Engineer: The target is a transport-associated protein from Planctomycetales.

Target sequence: MQTLEVTLEERIGVAADDNPYLNGQAISLDNTSQRVVVRGVVTSYYEKQMAQETLLRIDGVESVENHLEVMRRRAR

Starting minibinder: MSETEELLIKVKALYEELKALVENGEPISRETYEEYKSIQARLFAQDFENESDEAEMELIKEGMDTLQKALNLIKKLEKNVR

Folding the sequences together gives this model.
């Protein structure tokens, strides 16, 4: 069994559950490059950037492929 | 030239600088990291101020996409510094 990948995947899952920028987003780990892929919808580029920064703070994450779509809720 | 256009030029230049640092195995300077933070903050401000301006939103998207790529390089550079 690939114990390192399971360990990293669990850390990512815990971080996602505890973080408002990741909660509810689809997150997966590319097992060949330690690259995290995130997909979903956010309402601002701030949220999109914070999601990526949060994932990059996780030990063992080398890069983030950020596919979060920015869908603004309202114009000002 | 708009603030957003200026920032797009700056973030693209920063991205090229970061790529060169990675290729050469060189550390990121404090000044370069502070420039990244400054560009990020200014782009967030432009996004907030221009959310109804479609042309500015396209420029902001391109700048933010470039900033995301720069962040991955900064992470890589942190591993190269002791």
């Amino acid at each position: 069994m690939q114990t390192l990948e399971v360990t990293l995947e669990e850390r990512i899952g815990v971080a996602a559950d505890d973080n408002p920028y990741l909660n509810g987003q689809a997150i997966s780990l590319d097992n060949t490059s330690q690259r995290v892929v995130v997909r979903g919808v956010v309402t601002s580029y701030y949220e999109k950037q914070m999601a990526q920064e949060t994932l990059l703070r996780i030990d063992g994450v080398e890069s983030v492929e950020n596919h979060l779509e920015v869908m603004r809720r309202r114009a000002r | 030239m708009s603030e957003t256009e200026e920032l797009l030029i700056k973030v693209k230049a920063l991205y090229e600088e970061l790529k060169a640092l990675v290729e050469n195995g060189e550390p990121i300077s404090r000044e370069t990291y502070e420039e990244y933070k400054s560009i990020q903050a200014r782009l967030f401000a432009q996004d907030f101020e221009n959310e109804s301006d479609e042309a500015e939103m396209e420029l902001i998207k391109e700048g933010m996409d470039t900033l995301q790529k720069a962040l991955n390089l900064i992470k890589k550079l942190e591993k190269n510094v002791r």

All structures and binding outcomes here are computed predictions, not measurements.

Evaluate Q40K+L71R in the binder: better, worse, or equivalent?

Analyst: Predicted to be equivalent, so the starting design stays. On the binder's third helix, R71 forms a salt bridge with target E53, which leucine only packed against. On its second helix, however, K40 loses glutamine's hydrogen bond to that same residue, and binder Y36 and N72 lose hydrogen bonds too. The gains and losses may cancel.

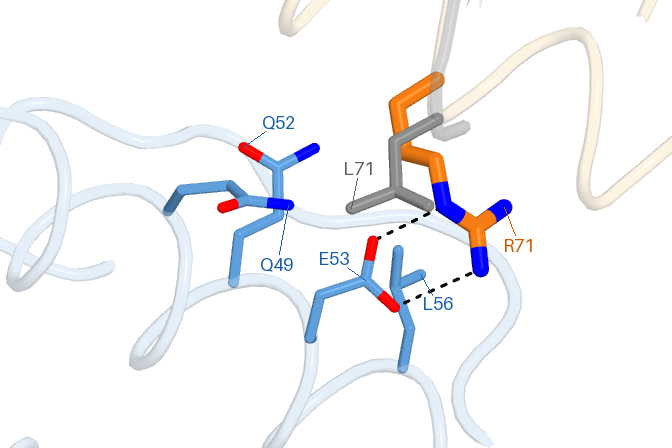
L71R, with the old side chain in gray, the new one in orange, and target Q49, Q52, E53 and L56 in blue. In every panel, a dashed line is a polar contact in that particular model; the discussion ignores those that don't recur across predictions.

Engineer: Would the binder bind better or worse after F44N?

Analyst: Worse, by prediction. F44, on helix 2, lies against target Y45, Y46 and Q49, while asparagine reaches only Y46. Binder D47 gains a hydrogen bond to the target backbone, but a small polar residue probably covers this aromatic patch poorly.

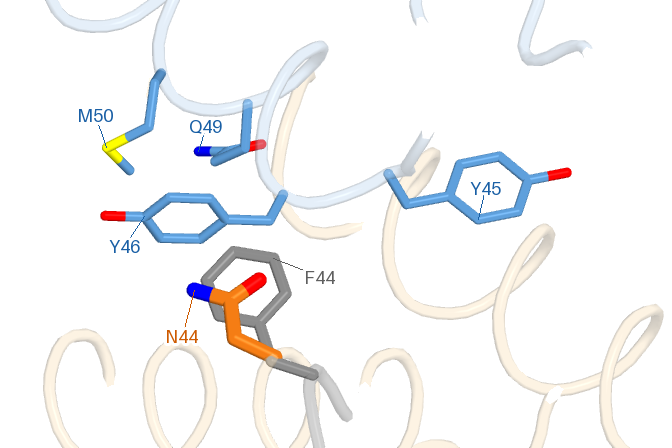
F44N beside target Y45, Y46, Q49 and M50.

Engineer: Does D47E weaken or strengthen the grip on the target?

Analyst: It strengthens the predicted grip, and this candidate becomes the best design so far. On helix 2, D47 forms a salt bridge with target R72. Glutamate instead rests against target S44 and Y45 and hydrogen-bonds to the backbone of Y45 and Y46, while binder E54 takes over the salt bridge. The extra methylene plausibly brings the carboxylate within easy reach of those backbone NH groups.

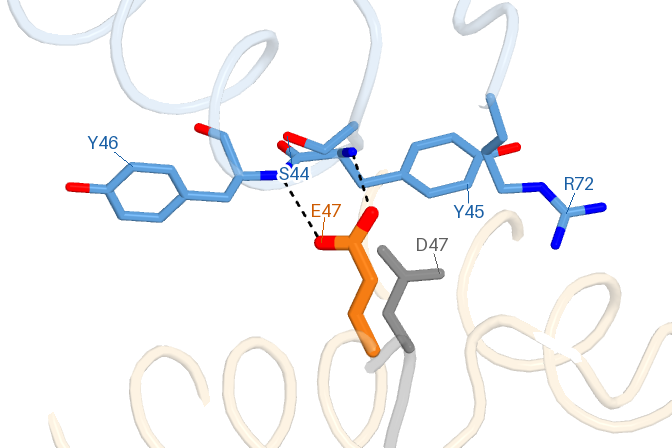
D47E with target S44, Y45, Y46 and R72.

Engineer: With E47 carried forward, evaluate S52L+Q68E: better, worse, or equivalent?

Analyst: Equivalent in the models. On helix 3, E68 gains a salt bridge to target K48 but loses glutamine's hydrogen bond to target N66. Binder loop residue 52 only grazes the target in either form. Binder E51 and E54 also lose their bonds to target R72, which may offset the new charge pair.

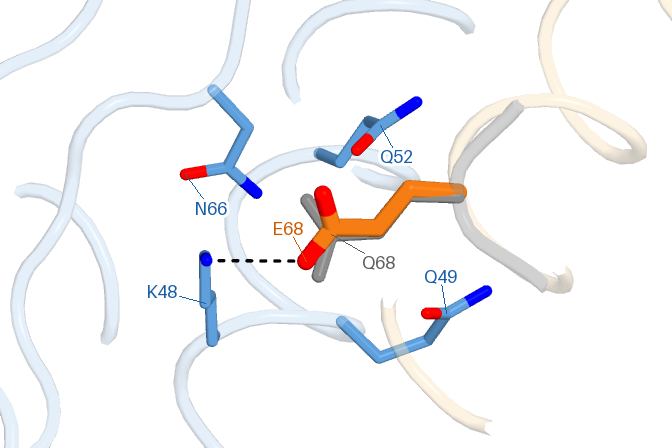
Q68E among target K48, Q49, Q52 and N66.

Engineer: Would binding be better or worse after Y36H+Q68H?

Analyst: Worse, the predictions suggest. Y36, on helix 2, hydrogen-bonds to target Q49, whereas the shorter histidine finds no lasting contact. H68 bonds to Q49 instead but leaves target N66, and binder L71 slips off target L56. Either mutation could be responsible.

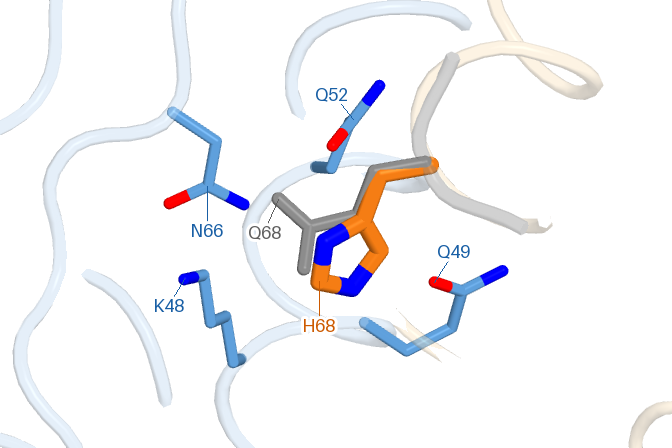
Q68H with target K48, Q49, Q52 and N66.

Engineer: Does Q68M alone weaken or strengthen the grip?

Analyst: Neither, the modelled grip is essentially unchanged. Methionine gives up the hydrogen bond to target N66, but fits against target K48, Q49, Q52 and N66, and its backbone still bonds to Q52. Broader packing seems able to stand in for the amide.

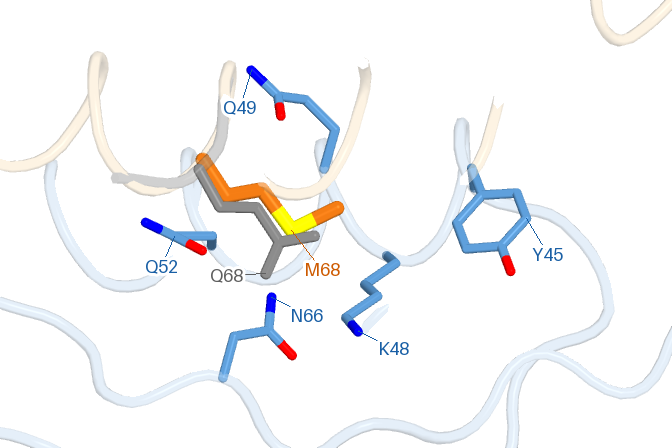
Q68M against target Y45, K48, Q49, Q52 and N66.

Engineer: Evaluate E47I+E54Y: better binder, worse binder, or equivalent?

Analyst: A far worse binder, as predicted. Isoleucine cannot make E47's hydrogen bonds to the backbone of target Y45 and Y46, and tyrosine on helix 3 lacks the charge that paired E54 with target R72. This candidate has no reliable placement on the target, so its new contacts are unknown.

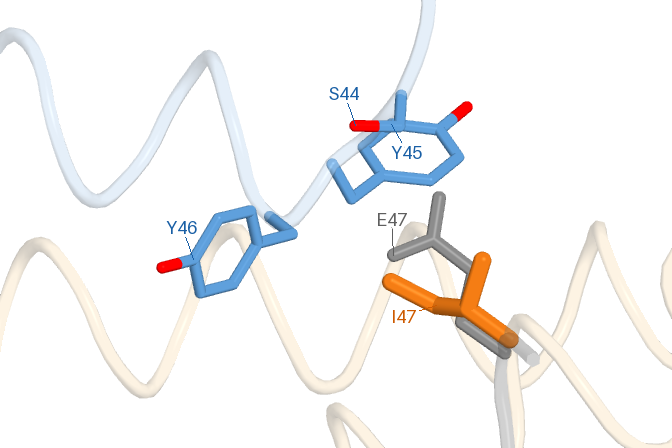
E47I laid onto the earlier design's pose, near target S44, Y45 and Y46.

Engineer: Would the binder do better or worse with E47R?

Analyst: Far worse in predicted binding, again without a trustworthy bound arrangement. Glutamate accepts hydrogen bonds from the target backbone, whereas arginine is a bulky, positive donor. That mismatch likely explains why a single mutation costs so much.

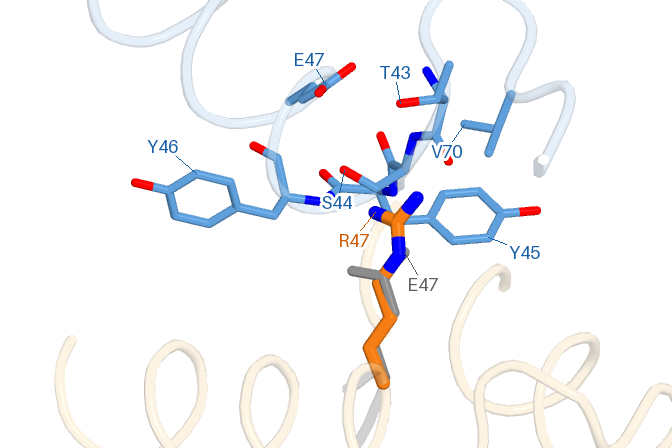
Binder E47R overlaid on the earlier design's pose, with target T43, S44, Y45, Y46 and V70.

Engineer: Does E47N loosen or tighten the hold?

Analyst: It loosens the computed hold. Asparagine merely brushes target Y45, the backbone hydrogen bonds vanish, and binder Q68 loses its bond to target N66. Since aspartate also trails glutamate, reach appears to matter here, probably along with negative charge.

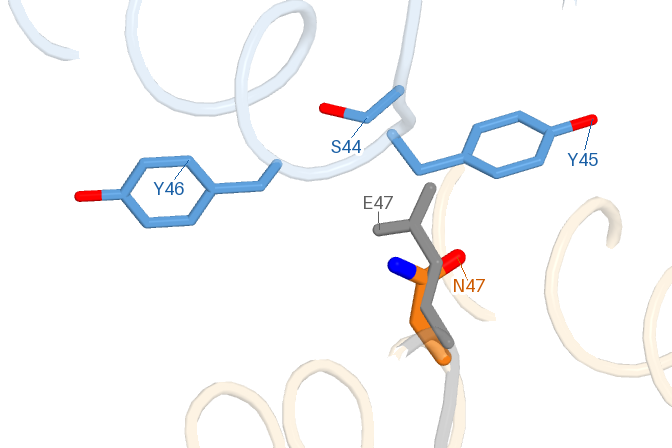
E47N beside target S44, Y45 and Y46.

Engineer: Evaluate Q40R+E51D against the best design so far.

Analyst: Expected to be equivalent. R40 replaces a hydrogen bond to target E53 with a salt bridge and packing, apparently an even trade. Binder loop residue 51 bonds to target R72 through its own backbone, and that bond survives the shorter side chain.

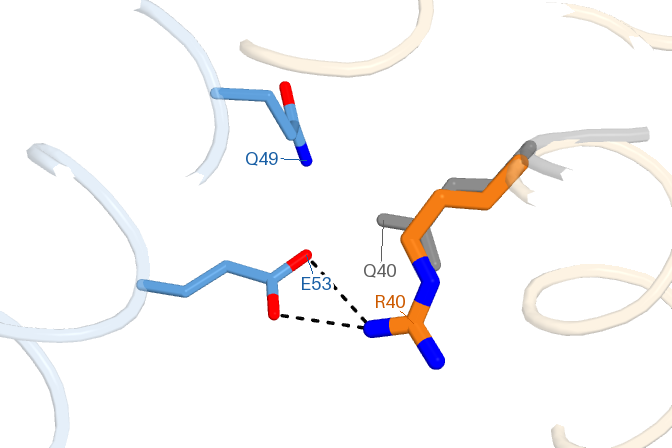
Q40R with target Q49 and E53.

Engineer: Would the binder bind better or worse after M64F+L71S?

Analyst: Better, by prediction, so both helix 3 mutations join E47 in the best design so far. F64 keeps methionine's contact with target Y45 and extends to Q49. S71 exchanges leucine's packing against target Q52, E53 and L56 for a hydrogen bond to Q52. A rigid ring may fill the space beside the tyrosine better, and serine may suit its polar neighbor, but neither mutation appears alone, so neither can take the credit.

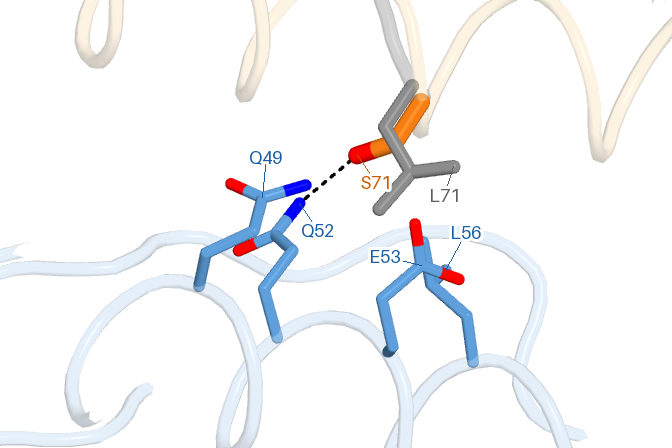
L71S with target Q49, Q52, E53 and L56.

Engineer: From that design, does R30E+F44I weaken or strengthen the grip?

Analyst: Neither, the predicted grip is about the same. Binder position 30, on helix 2, makes no persistent target contact with either charge. I44 holds on to target Y46 but lets go of Q49 and M50. Elsewhere, binder Y36 settles against target E53, and binder Q68 loses its backbone bond to target Q52.

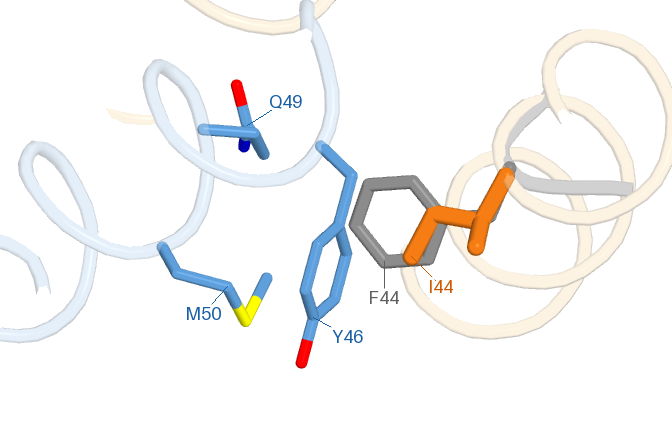
F44I near target Y46, Q49 and M50.

Engineer: Evaluate F44Y: better, worse, or equivalent?

Analyst: Equivalent, as modelled. Tyrosine also keeps only target Y46 from phenylalanine's contacts. Its neighbors may compensate, as binder K37 forms a salt bridge with target E53 and binder Q40 reaches target M50.

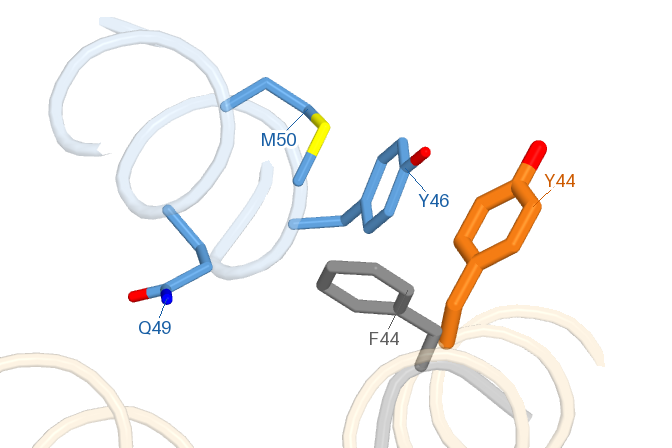
F44Y beside target Y46, Q49 and M50.

Engineer: Would binding be better or worse with D65E+N72T?

Analyst: Predicted to be worse. On helix 3, N72 hydrogen-bonds to target Q52 and the backbone of target V64, and rests against S63. The shorter, branched threonine only skims that area. Binder position 65 goes from a faint touch on target K48 to nothing stable. N72T is therefore the likelier cause, though the pair cannot prove it.

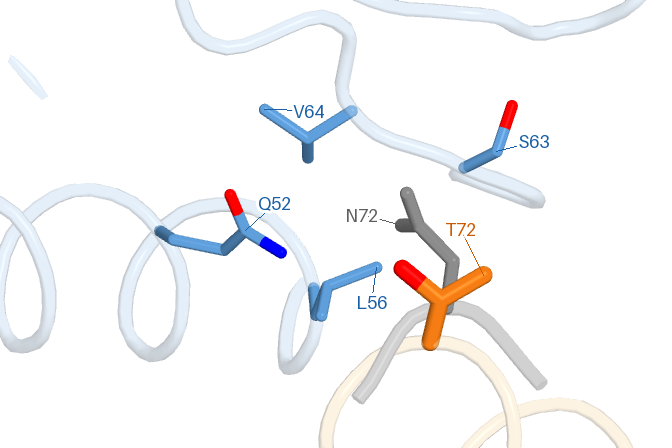
N72T with target Q52, L56, S63 and V64.

Engineer: Does Q40H weaken or strengthen the hold?

Analyst: Neither, according to the prediction. Histidine preserves glutamine's hydrogen bond to target E53 and its packing against Q49, and adds target Y46. Binder F44 meanwhile loses target Q49 and M50, so packing seems to be redistributed without a net gain.

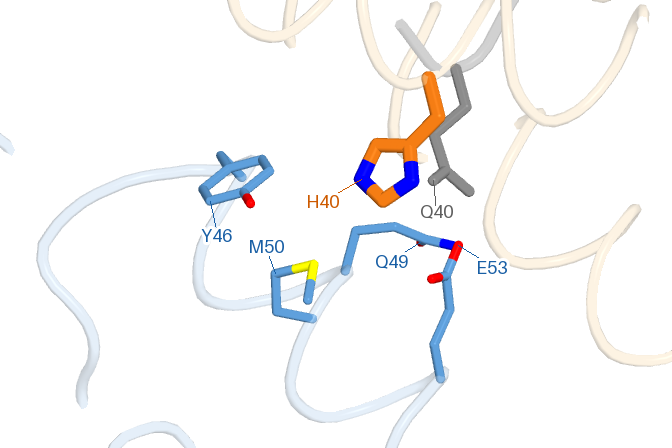
Q40H among target Y46, Q49, M50 and E53.

Engineer: Evaluate F44I by itself.

Analyst: Computed to be equivalent. Isoleucine again retains target Y46 while giving up Q49 and M50. Asparagine also touched Y46 yet fared worse, so a nonpolar surface may matter more than a ring, although that comparison comes from the starting design.

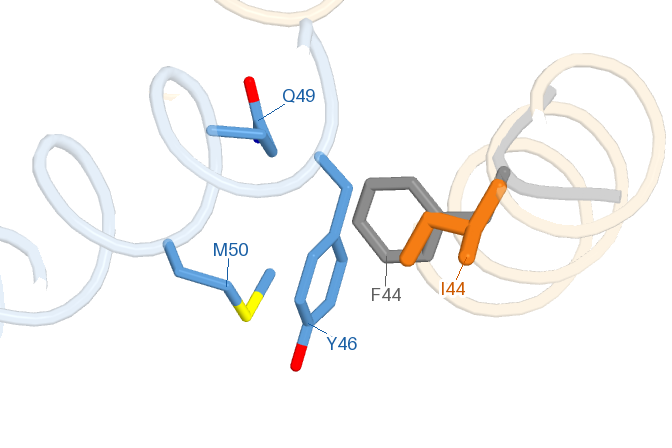
F44I with target Y46, Q49 and M50.

Engineer: Would the binder bind better or worse after E51Y?

Analyst: Neither, predicted binding is similar. In the best design so far, loop residue E51 hardly meets target R72. Tyrosine lies along target R72 and R73, with hydrogen bonds involving the backbone. The contacts don't explain why this brings no benefit.

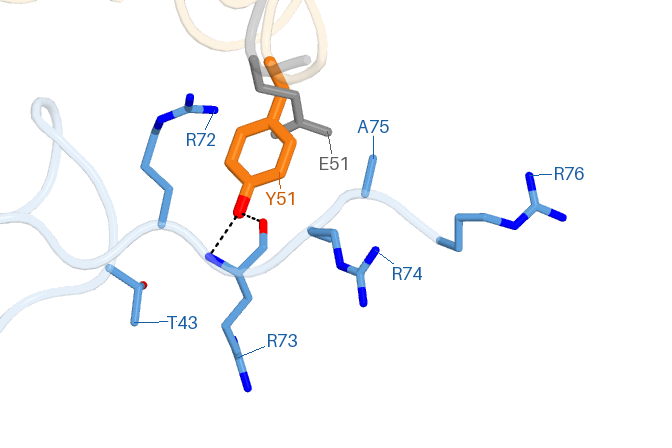
E51Y beside target T43 and the stretch from R72 to R76.

Engineer: Does F44M+K75Y weaken or strengthen the grip?

Analyst: It weakens the modelled grip. On helix 3, K75 donates hydrogen bonds to the backbone of target L56 and V61 and lies against E62. Tyrosine bonds to target E53 and R57 instead, and binder S71, N72 and K79 each lose contact with a target partner in part. M44 keeps only target Y46, as the tolerated isoleucine and tyrosine do, so suspicion falls on K75Y, though it is not isolated.

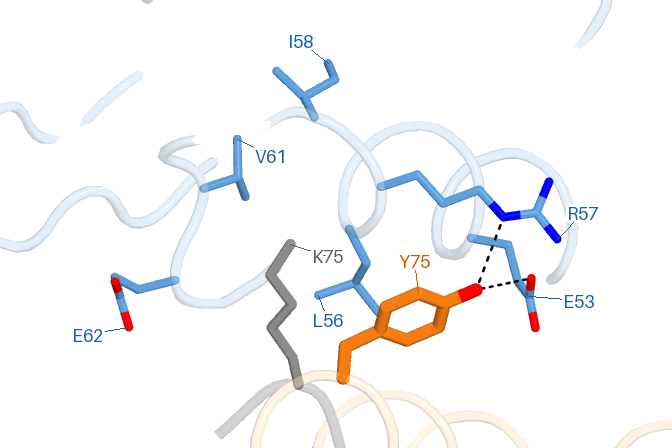
K75Y with target E53, L56, R57, I58, V61 and E62.

Engineer: Evaluate E54D: better binder, worse binder, or equivalent?

Analyst: Equivalent, by prediction. Either acid at this helix 3 position forms the salt bridge with target R72, whose long, flexible side chain can presumably adjust to a shorter partner.

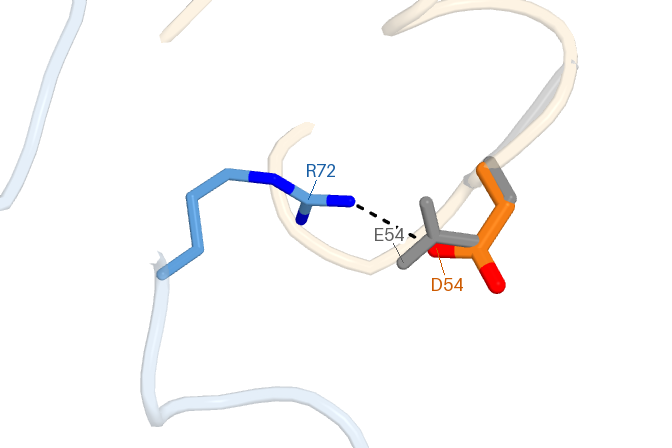
E54D with target R72.

Engineer: Which design is best overall?

Analyst: The one carrying D47E+M64F+L71S. It is predicted to bind far better than the starting design, and its interface is modelled with confidence.

Final sequence: MSETEELLIKVKALYEELKALVENGEPISRETYEEYKSIQARLFAQEFENESDEAEMELIKEGFDTLQKASNLIKKLEKNVR

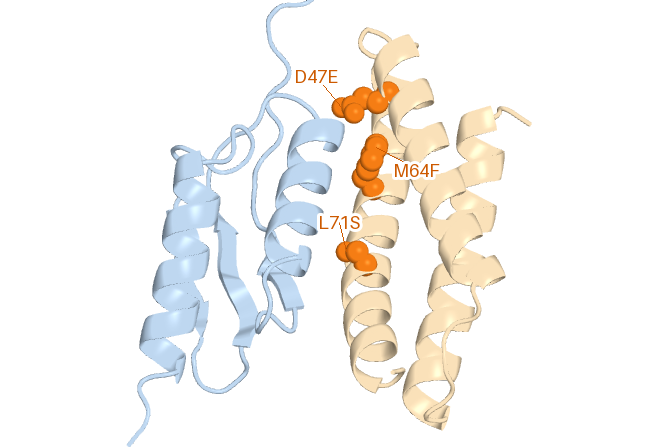
The whole final complex, with the target in pale blue, the binder in pale orange, and the side chains changed from the start as orange spheres.

Engineer: What does this target want from a binder?

Analyst: The predictions most clearly favor glutamate at binder position 47, where it accepts hydrogen bonds from the backbone of target Y45 and Y46. They also favor nonpolar cover for those tyrosines. Phenylalanine, isoleucine or tyrosine serves at binder position 44, and F64 is favored in combination with a small polar S71 facing target Q52.

Further along helix 3, the predictions favor keeping binder N72 and K75, whose side chains bond to the target backbone, and on helix 2 they favor keeping Y36 near target Q49 and E53. The evidence for these three comes from paired mutations. An acid of either length at binder position 54 pairs with target R72, while binder K79 pairs with target E62. Binder positions 40, 51 and 68 accept several side chains, but extra salt bridges or packing there bring no predicted gain.

Above all, the predictions argue against a shorter, neutral or positive residue at binder position 47. They also disfavor a small polar residue at 44 and, less certainly, replacements at 72 or 75 that give up hydrogen bonds to the target backbone.